The starting design is a 91-residue minibinder modelled against a bacterial DUF1653 domain-containing protein.

Target: MKLGKYQHSKTGNYYRVIAIAKHSETLEEFVVYEALYKNPKSKFWIRPMKMFFEEVEINGKKVHRFKFISE

Starting binder: GKLVVVKMKRSLILEDEGIEYLVKADMILRVRDDKVEVDYKYEIKNLKSGEIITGEQRVPLQFPPGLSEKTMIDVASIAALQIALYDAMRQ

The predicted pose of the binder on its target:
């Protein structure tokens, strides 16, 4: 897993992965990421680590849900 | 590293599947080096139905080096509220 800038493949919006959080009861890990576009509904977001790094299907092609851009 | 302990209250309006929730918590944040542990007791109010869910949770977070304490606290407190909503909606 690389910290840094990512692009959401469906919306094209840019985010920065800035922390990893852990649920102390279930041990599930979350990616904490910052919106890099103007006027987001939230400045920071969380998502299960598995979902952040998985591939999804867009227009019949498998792509990363979030595409790594840079550190 | 030096341990810094912060006690705070935080609230946010968050959305899940078109419904807004008021998520608020009393928090104790323990900051050391590049880590923050959030211990919090939360209340989530469904703003459409008026239903209330309460709970408590502990969430350790790991940050990259070089972030300020203020930034880590801000990020950690917001993330904790979002994880509370995530937990509540998975039931």
């Amino acid at each position: 897993m690389k910290l840094g800038k990512y692009q959401h493949s469906k919306t094209g919006n840019y985010y920065r992965v800035i922390a990893i959080a852990k649920h102390s009861e279930t041990l599930e890990e979350f990616v904490v990421y910052e919106a890099l576009y103007k006027n987001p509904k939230s400045k920071f977001w969380i998502r299960p680590m598995k979902m952040f790094f998985e591939e999804v299907e867009i227009n019949g092609k498998k792509v990363h849900r979030f595409k790594f851009i840079s550190e | 590293g030096k341990l810094v302990v912060v006690k705070m209250k935080r609230s946010l309006i968050l959305e899940d599947e078109g419904i807004e929730y008021l998520v608020k918590a009393d928090m104790i944040l323990r900051v050391r080096d590049d880590k923050v542990e959030v211990d919090y007791k939360y209340e989530i109010k469904n703003l459409k139905s008026g239903e209330i869910i309460t709970g408590e949770q502990r969430v350790p977070l790991q940050f990259p080096p070089g972030l300020s304490e203020k930034t880590m606290i801000d990020v950690a407190s917001i993330a904790a509220l979002q994880i509370a909503l995530y937990d509540a909606m998975r039931q």

The binder's fourth strand pairs with the target's backbone through Arg58, Pro60 and Gln62. Its helix lies across the target's sheet, where Val75, Ile78, Ala79, Ile83 and Tyr86 cover a hydrophobic patch that includes target Phe30, Val32, Phe44 and Ile46. Structures and effects on binding are all computed, not measured. Each round is compared with the baseline, the best design up to that point.

## Round 1: Asp74 and Gln82

The binder gets glycine in place of Asp74, which grazes target Phe44, and serine in place of Gln82, which hydrogen-bonds from the helix to the backbone of target Phe44 and Ile46. Swap these in and predicted binding ends up weaker. The binder sits differently, with Gly74 out of contact and Ser82 just brushing target Ala19. Serine is probably too short for glutamine's bonds, though glycine could also loosen the helix.

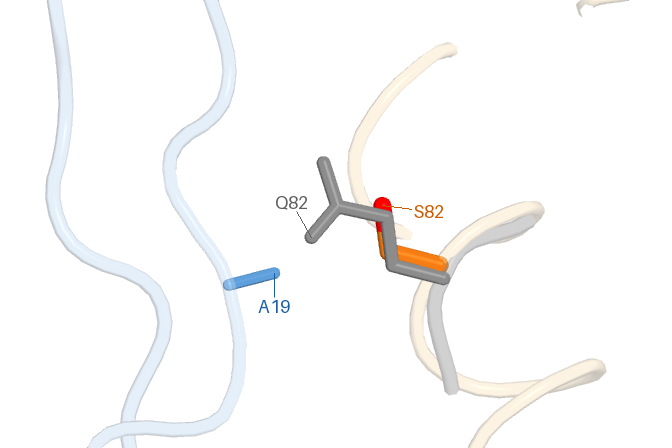
Serine (orange) in place of Gln82 (gray) near target Ala19 (blue), with the old binder laid onto the new pose. Throughout, dashed lines are the polar contacts of just the one model drawn; the text goes by what most predictions agree on, which may be fewer bonds.

## Round 2: Gln62 and Ala79

Threonine goes in place of Gln62, whose backbone pairs with target Ile20, and leucine in place of Ala79, which rests against target Val32. Predicted binding deteriorates sharply. No reliable arrangement emerges, so contacts cannot explain it; leucine may overfill alanine's space.

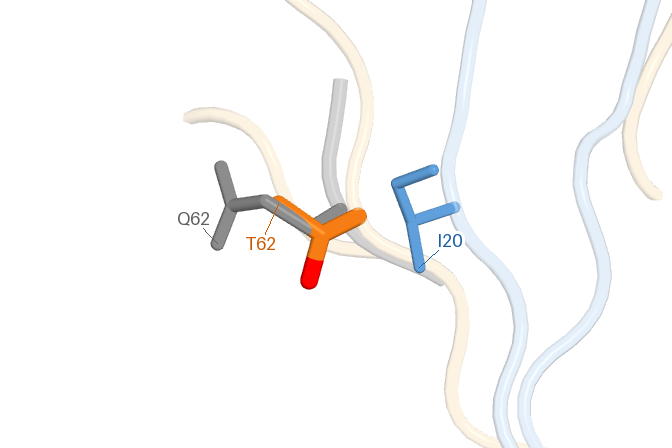
Threonine in place of Gln62 near target Ile20, laid onto the earlier design's pose.

## Round 3: Glu15

Glutamine goes in place of Glu15, on the first strand, which forms a salt bridge with target Lys41. The modelled complex is likely no different in strength, so the baseline stays. Gln15 makes no lasting contact, suggesting that the bridge contributes little.

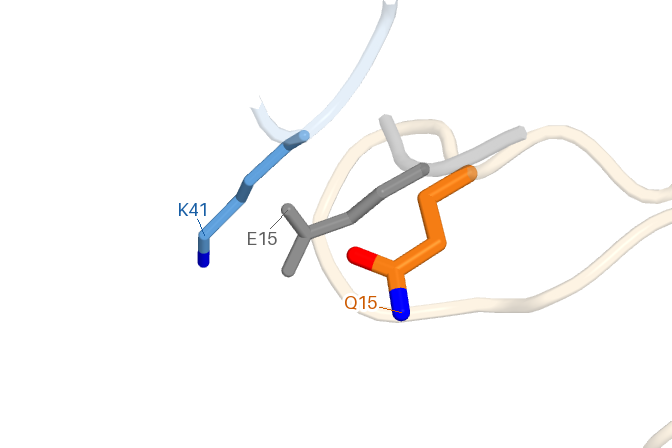
Glutamine in place of Glu15, with target Lys41.

## Round 4: Val59

On the pairing strand, Val59 leans on target Ala21. Put isoleucine in its place and the design is expected to bind much like the baseline, which stands. Ile59 only skims target Ala21 through Ser24, so the extra carbon apparently finds nothing to fill.

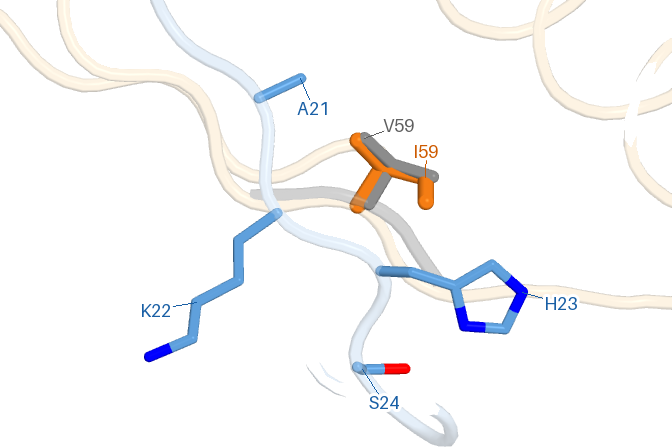
Isoleucine in place of Val59, along target Ala21 through Ser24.

## Round 5: Glu15 and Gln62

Aspartate goes in place of Glu15, the partner of target Lys41, and methionine in place of Gln62, paired with target Ile20. Computed binding deteriorates. The binder shifts and loses both interactions, along with Tyr86's hold on target Glu28, while its Ile13 meets Lys41. Either replacement could be responsible.

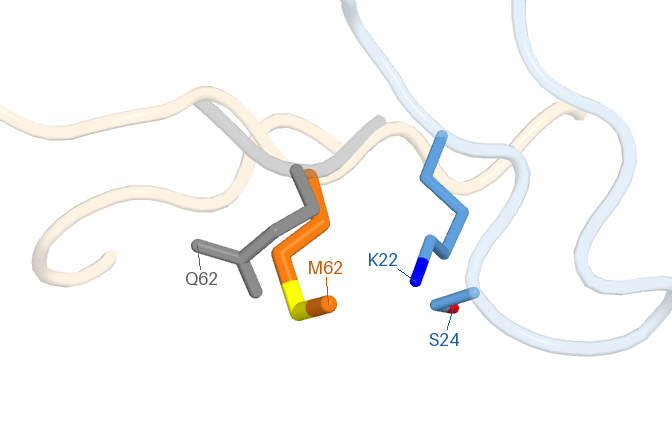
Methionine in place of Gln62, with target Lys22 and Ser24 and the old binder laid onto the new pose.

## Round 6: Pro60

Glutamate goes in place of Pro60, which lies against target Lys22 and bonds to its backbone. The modelled complex is likely tighter, and this becomes the baseline. Glu60 keeps the backbone bond but gives up the packing. Proline lacks an amide hydrogen and fits strands poorly, so its removal plausibly helps pairing. A negative charge near Lys22 may also help, though no salt bridge appears.

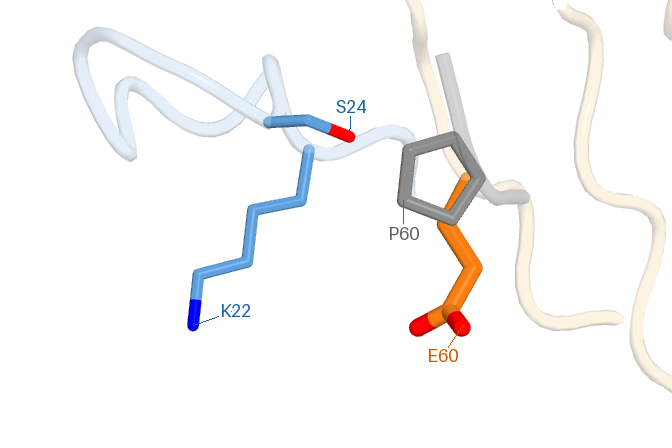
Glutamate in place of Pro60, with target Lys22 and Ser24.

## Round 7: Phe63 and Ile78

Aspartate goes in place of Phe63, which covers target Ala19 at the strand's end, and tyrosine in place of Ile78, on the helix against target Phe44. The result is a weaker predicted binder. Tyr78 still meets Phe44, but Asp63 has no stable partner, so lost hydrophobic contact is a plausible cause.

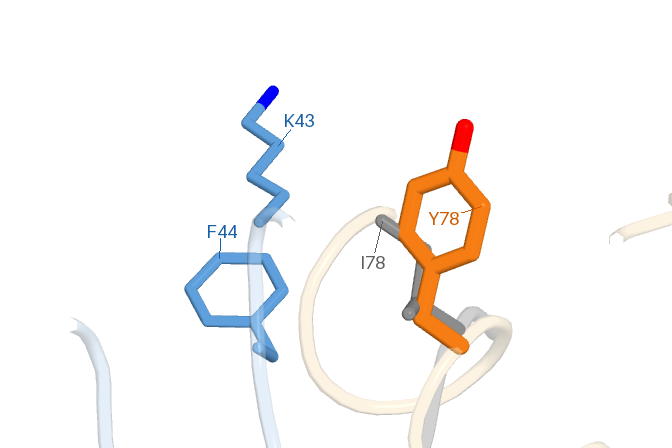
Tyrosine in place of Ile78, with target Lys43 and Phe44.

## Round 8: Phe63 and Gln82

Next come valine in place of Phe63, over target Ala19, and methionine in place of Gln82, bonded to target Phe44 and Ile46. Predicted binding falls steeply. There is no trustworthy placement to inspect, but methionine cannot reproduce an amide's hydrogen bonds, and valine offers less surface than phenylalanine.

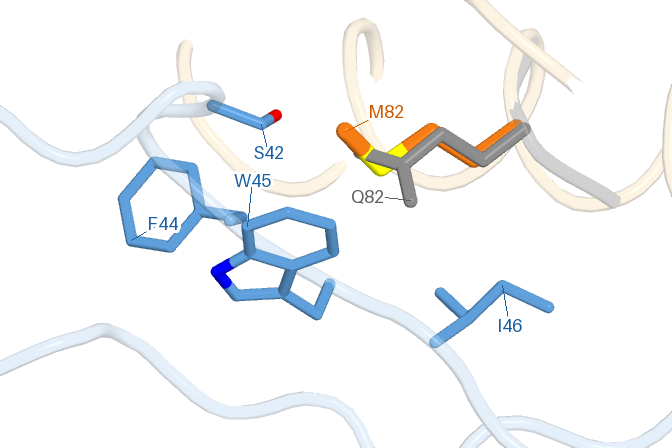
Methionine in place of Gln82, laid onto the earlier pose beside target Phe44, Trp45 and Ile46.

## Round 9: Asp74

Glycine goes in place of Asp74, which in this baseline forms a salt bridge with target Lys43. The complex is expected to be about as tight, and the baseline stays. Gly74 loses the contact, so this bridge also looks dispensable. That points toward Ser82 as the trouble in round 1, albeit on a different baseline.

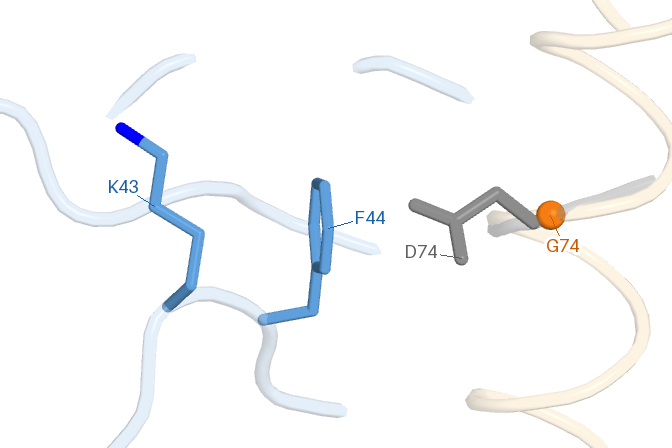
Glycine in place of Asp74, with target Lys43 and Phe44.

## Round 10: Val75 and Tyr86

The helix takes phenylalanine in place of Val75, which touches target Ile18 and Phe44, and asparagine in place of Tyr86, which bonds to target Glu28 and covers Phe30 and Pro48. The binder ends up far weaker in the prediction. It finds no convincing position, leaving crowding at 75 and lost ring packing at 86 as guesses.

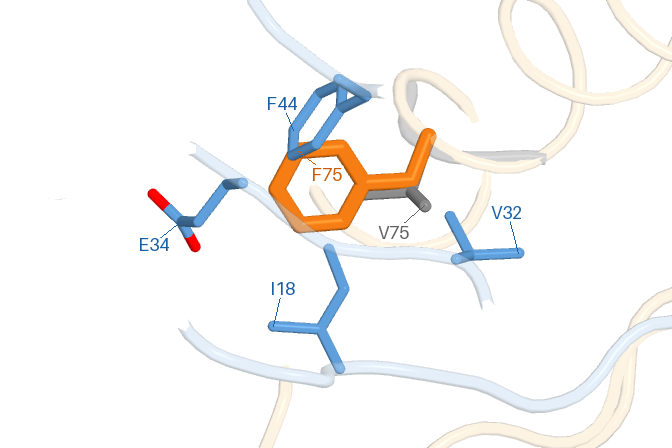
Phenylalanine in place of Val75, laid onto the earlier pose among target Ile18, Val32, Glu34 and Phe44.

## Round 11: Ala25 and Glu60

Glycine goes in place of Ala25, a second-strand residue without lasting target contact, and proline in place of Glu60, paired with target Lys22. Computed binding declines. Pro60 recovers its old packing, and Gly25 stays out of contact. This fits a reversal of round 6, although glycine might also destabilize the binder's sheet.

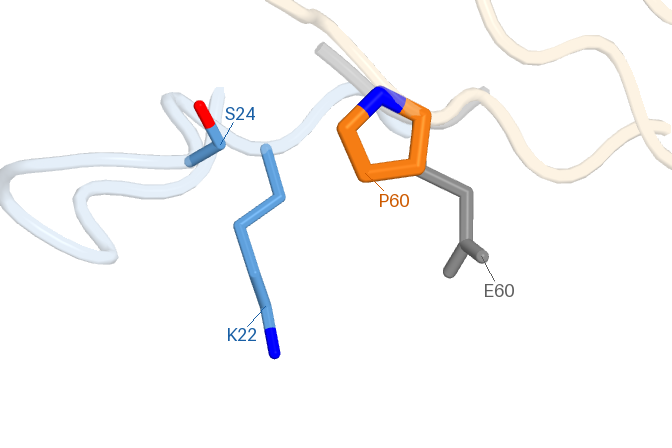
Proline in place of Glu60, with target Lys22 and Ser24.

## Round 12: Phe63 and Pro64

Glutamate goes in place of Phe63, over target Ala19, and isoleucine in place of Pro64, a loop residue against target Leu3. The modelled complex is likely looser. Glu63 makes only glancing contacts, while Ile64 takes over Ala19 and binder Pro65 meets Leu3. As in round 7, an acid seems a poor match for this nonpolar spot, though neither round isolates it.

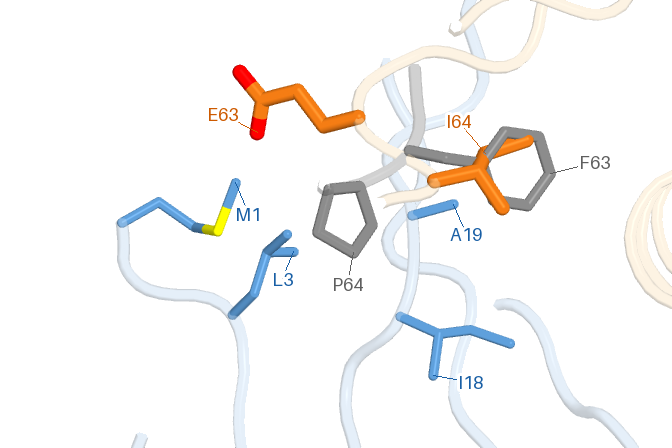
Glutamate and isoleucine in place of Phe63 and Pro64, with target Leu3, Ile18 and Ala19.

## Round 13: Gln82 and Ile83

Leucine goes in place of Gln82, the helix's link to the target backbone, and tryptophan in place of Ile83, against target Phe30 and Ile46. Swap these in and predicted binding is much weaker. Both still pack, with Trp83 also reaching target His23, but the hydrogen bonds from 82 disappear, as does Tyr86's to target Glu28. Hydrophobic bulk apparently cannot make up for them.

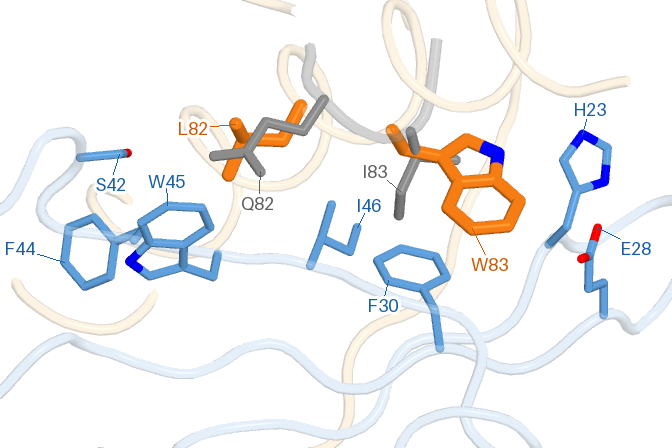
Leucine and tryptophan in place of Gln82 and Ile83, with target His23, Phe30 and Phe44 through Ile46.

## Round 14: Gln62

Methionine goes in place of Gln62, the backbone partner of target Ile20. Predicted binding remains comparable, and the baseline keeps glutamine. Met62 preserves the bond and adds side-chain contact with Ile20, so the backbone seems to be what counts. Round 5's loss may therefore reflect Asp15 or the combination.

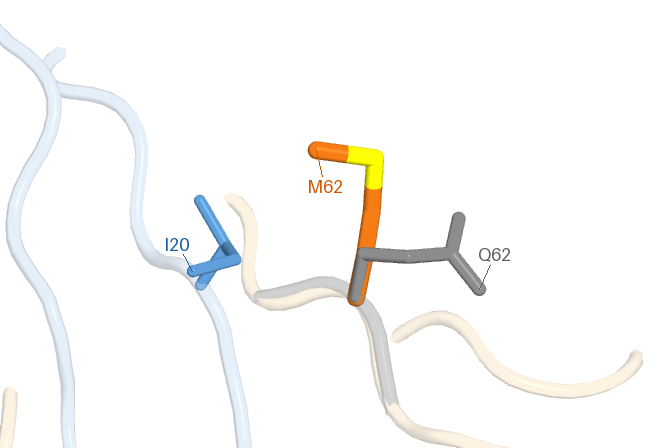
Methionine in place of Gln62, with target Ile20.

## Round 15: Gln57 and Pro64

Glutamate goes in place of Gln57, a strand residue that touches and hydrogen-bonds to target His23, and alanine in place of Pro64, against target Leu3. The modelled complex is likely much tighter, and both replacements enter the baseline. Glu57 keeps the His23 bond, while Ala64 trades Leu3 for a backbone bond with target Ile18. Freeing an amide hydrogen probably extends the strand pairing, although Glu57 may share the credit.

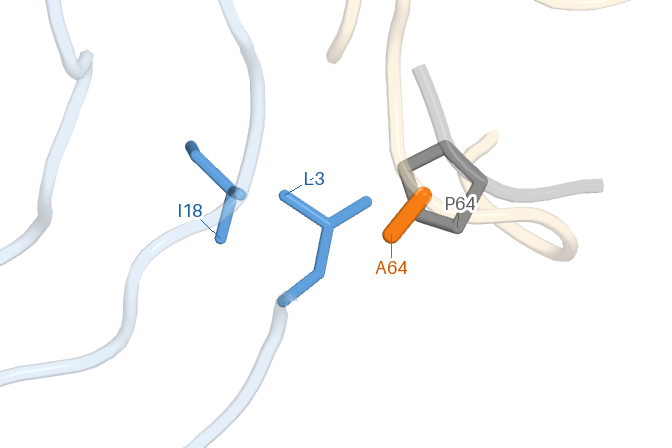
Alanine in place of Pro64, with target Leu3 and Ile18.

## Round 16: Leu61 and Asp87

Isoleucine goes in place of Leu61, against target Ala21, and serine in place of Asp87, a helix residue bonded to target His23 but close to target Glu28. The result is a stronger predicted binder and the new baseline. Ile61 keeps the Ala21 contact, and Ser87 only brushes His23. Relief of repulsion between the acids, isoleucine's preference for strands, or both could explain the gain.

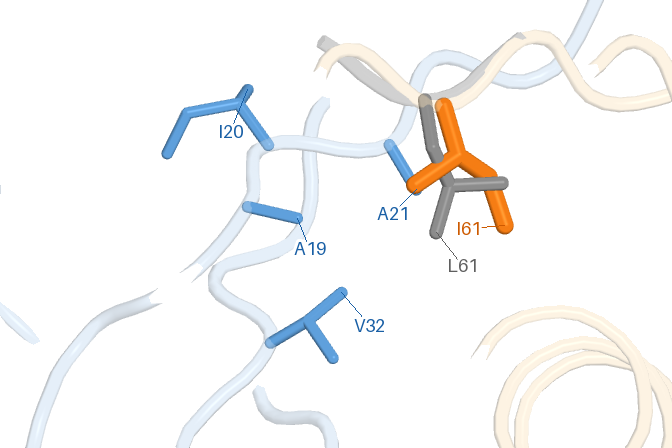
Isoleucine in place of Leu61, with target Ala19, Ile20, Ala21 and Val32.

## Round 17: Val59 and Gln82

Isoleucine goes in place of Val59, now skimming target Lys22 through Ser24, and alanine in place of Gln82, bonded to target Phe44 and Ile46. Computed binding deteriorates badly. Those bonds vanish and the binder shifts, pulling its Ile78 off Phe44 and Ile83 off Ile46. Since Ile59 was neutral in round 4, Ala82 is the likely cause.

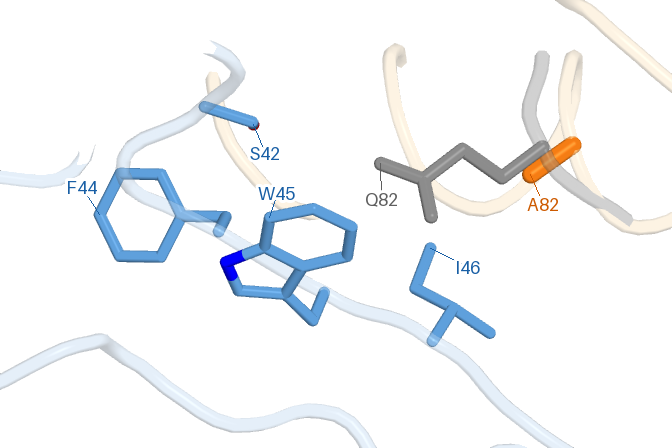
Alanine in place of Gln82, with target Phe44, Trp45 and Ile46.

## Round 18: Arg58 and Tyr86

Histidine goes in place of Arg58, paired with target Ser24, and methionine in place of Tyr86, which engages target Glu28, Phe30 and Pro48. The complex is predicted to be looser. His58 keeps the pairing and adds a hydrogen bond to Ser24. Met86 still packs but loses Glu28, and binder Ala79 and Gln82 give up some packing. Losing tyrosine seems the likelier cause.

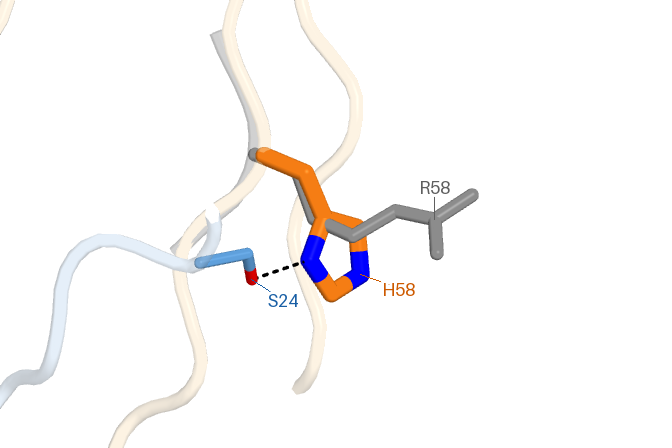
Histidine in place of Arg58, with target Ser24.

## Round 19: Gln82 and Tyr86

Tryptophan goes in place of Gln82 and arginine in place of Tyr86, the helix residues bonded to the target's backbone and its Glu28, respectively. The binder ends up with far weaker predicted affinity. Trp82 rests on target Ile46 and Arg86 on Phe30 and Pro48, but neither keeps the hydrogen bonds, which probably explains much of the loss. Arginine forms no compensating salt bridge with Glu28.

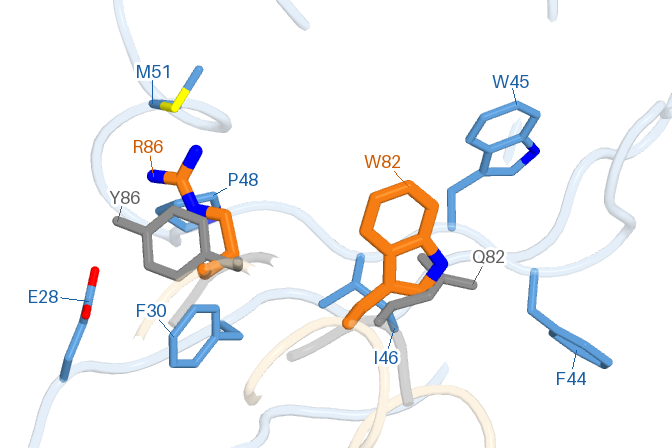
Tryptophan and arginine in place of Gln82 and Tyr86, with target Glu28, Phe30, Phe44, Ile46 and Pro48.

## What the predictions favor

The best design is the baseline from round 16, predicted to bind far better than the start. It carries Glu57, Glu60, Ile61, Ala64 and Ser87.

Final binder: GKLVVVKMKRSLILEDEGIEYLVKADMILRVRDDKVEVDYKYEIKNLKSGEIITGEERVEIQFAPGLSEKTMIDVASIAALQIALYSAMRQ

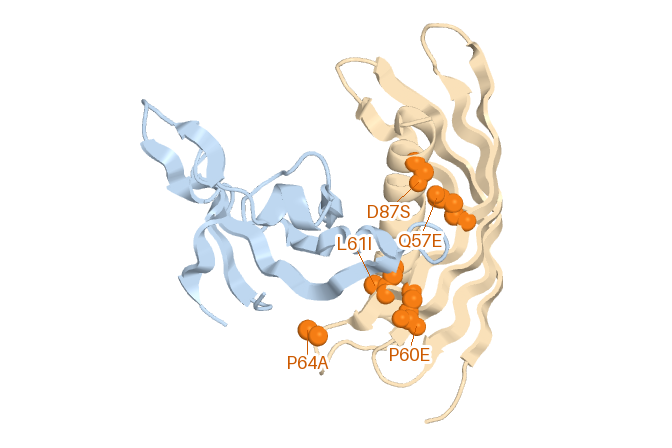
The final complex, with the target pale blue, the binder pale orange and side chains that differ from the start as orange spheres.

The predictions favor a binder strand that pairs along target Ile18, Ile20, Lys22 and Ser24, through binder positions 64, 62, 60 and 58. These are backbone bonds, so side chains have some freedom, but proline is best avoided at 60 and probably at 64. The best design keeps hydrophobic residues at 61 and 63, over target Ala21 and Ala19, and a hydrogen-bonding partner for target His23 at 57.

On the helix, they favor glutamine at 82, whose amide reaches the target backbone, and tyrosine at 86, which combines ring packing with a bond to target Glu28. Every variant lacking either fares worse, though always alongside another replacement. Around them, the modest aliphatic side chains of Val75, Ile78, Ala79 and Ile83 appear to suit the hydrophobic patch, while the salt bridges from binder positions 15 and 74 seem optional. With the caution that paired replacements require, the predictions argue against extra bulk on that helix face, an acid at 63, and a negative charge at 87 beside target Glu28.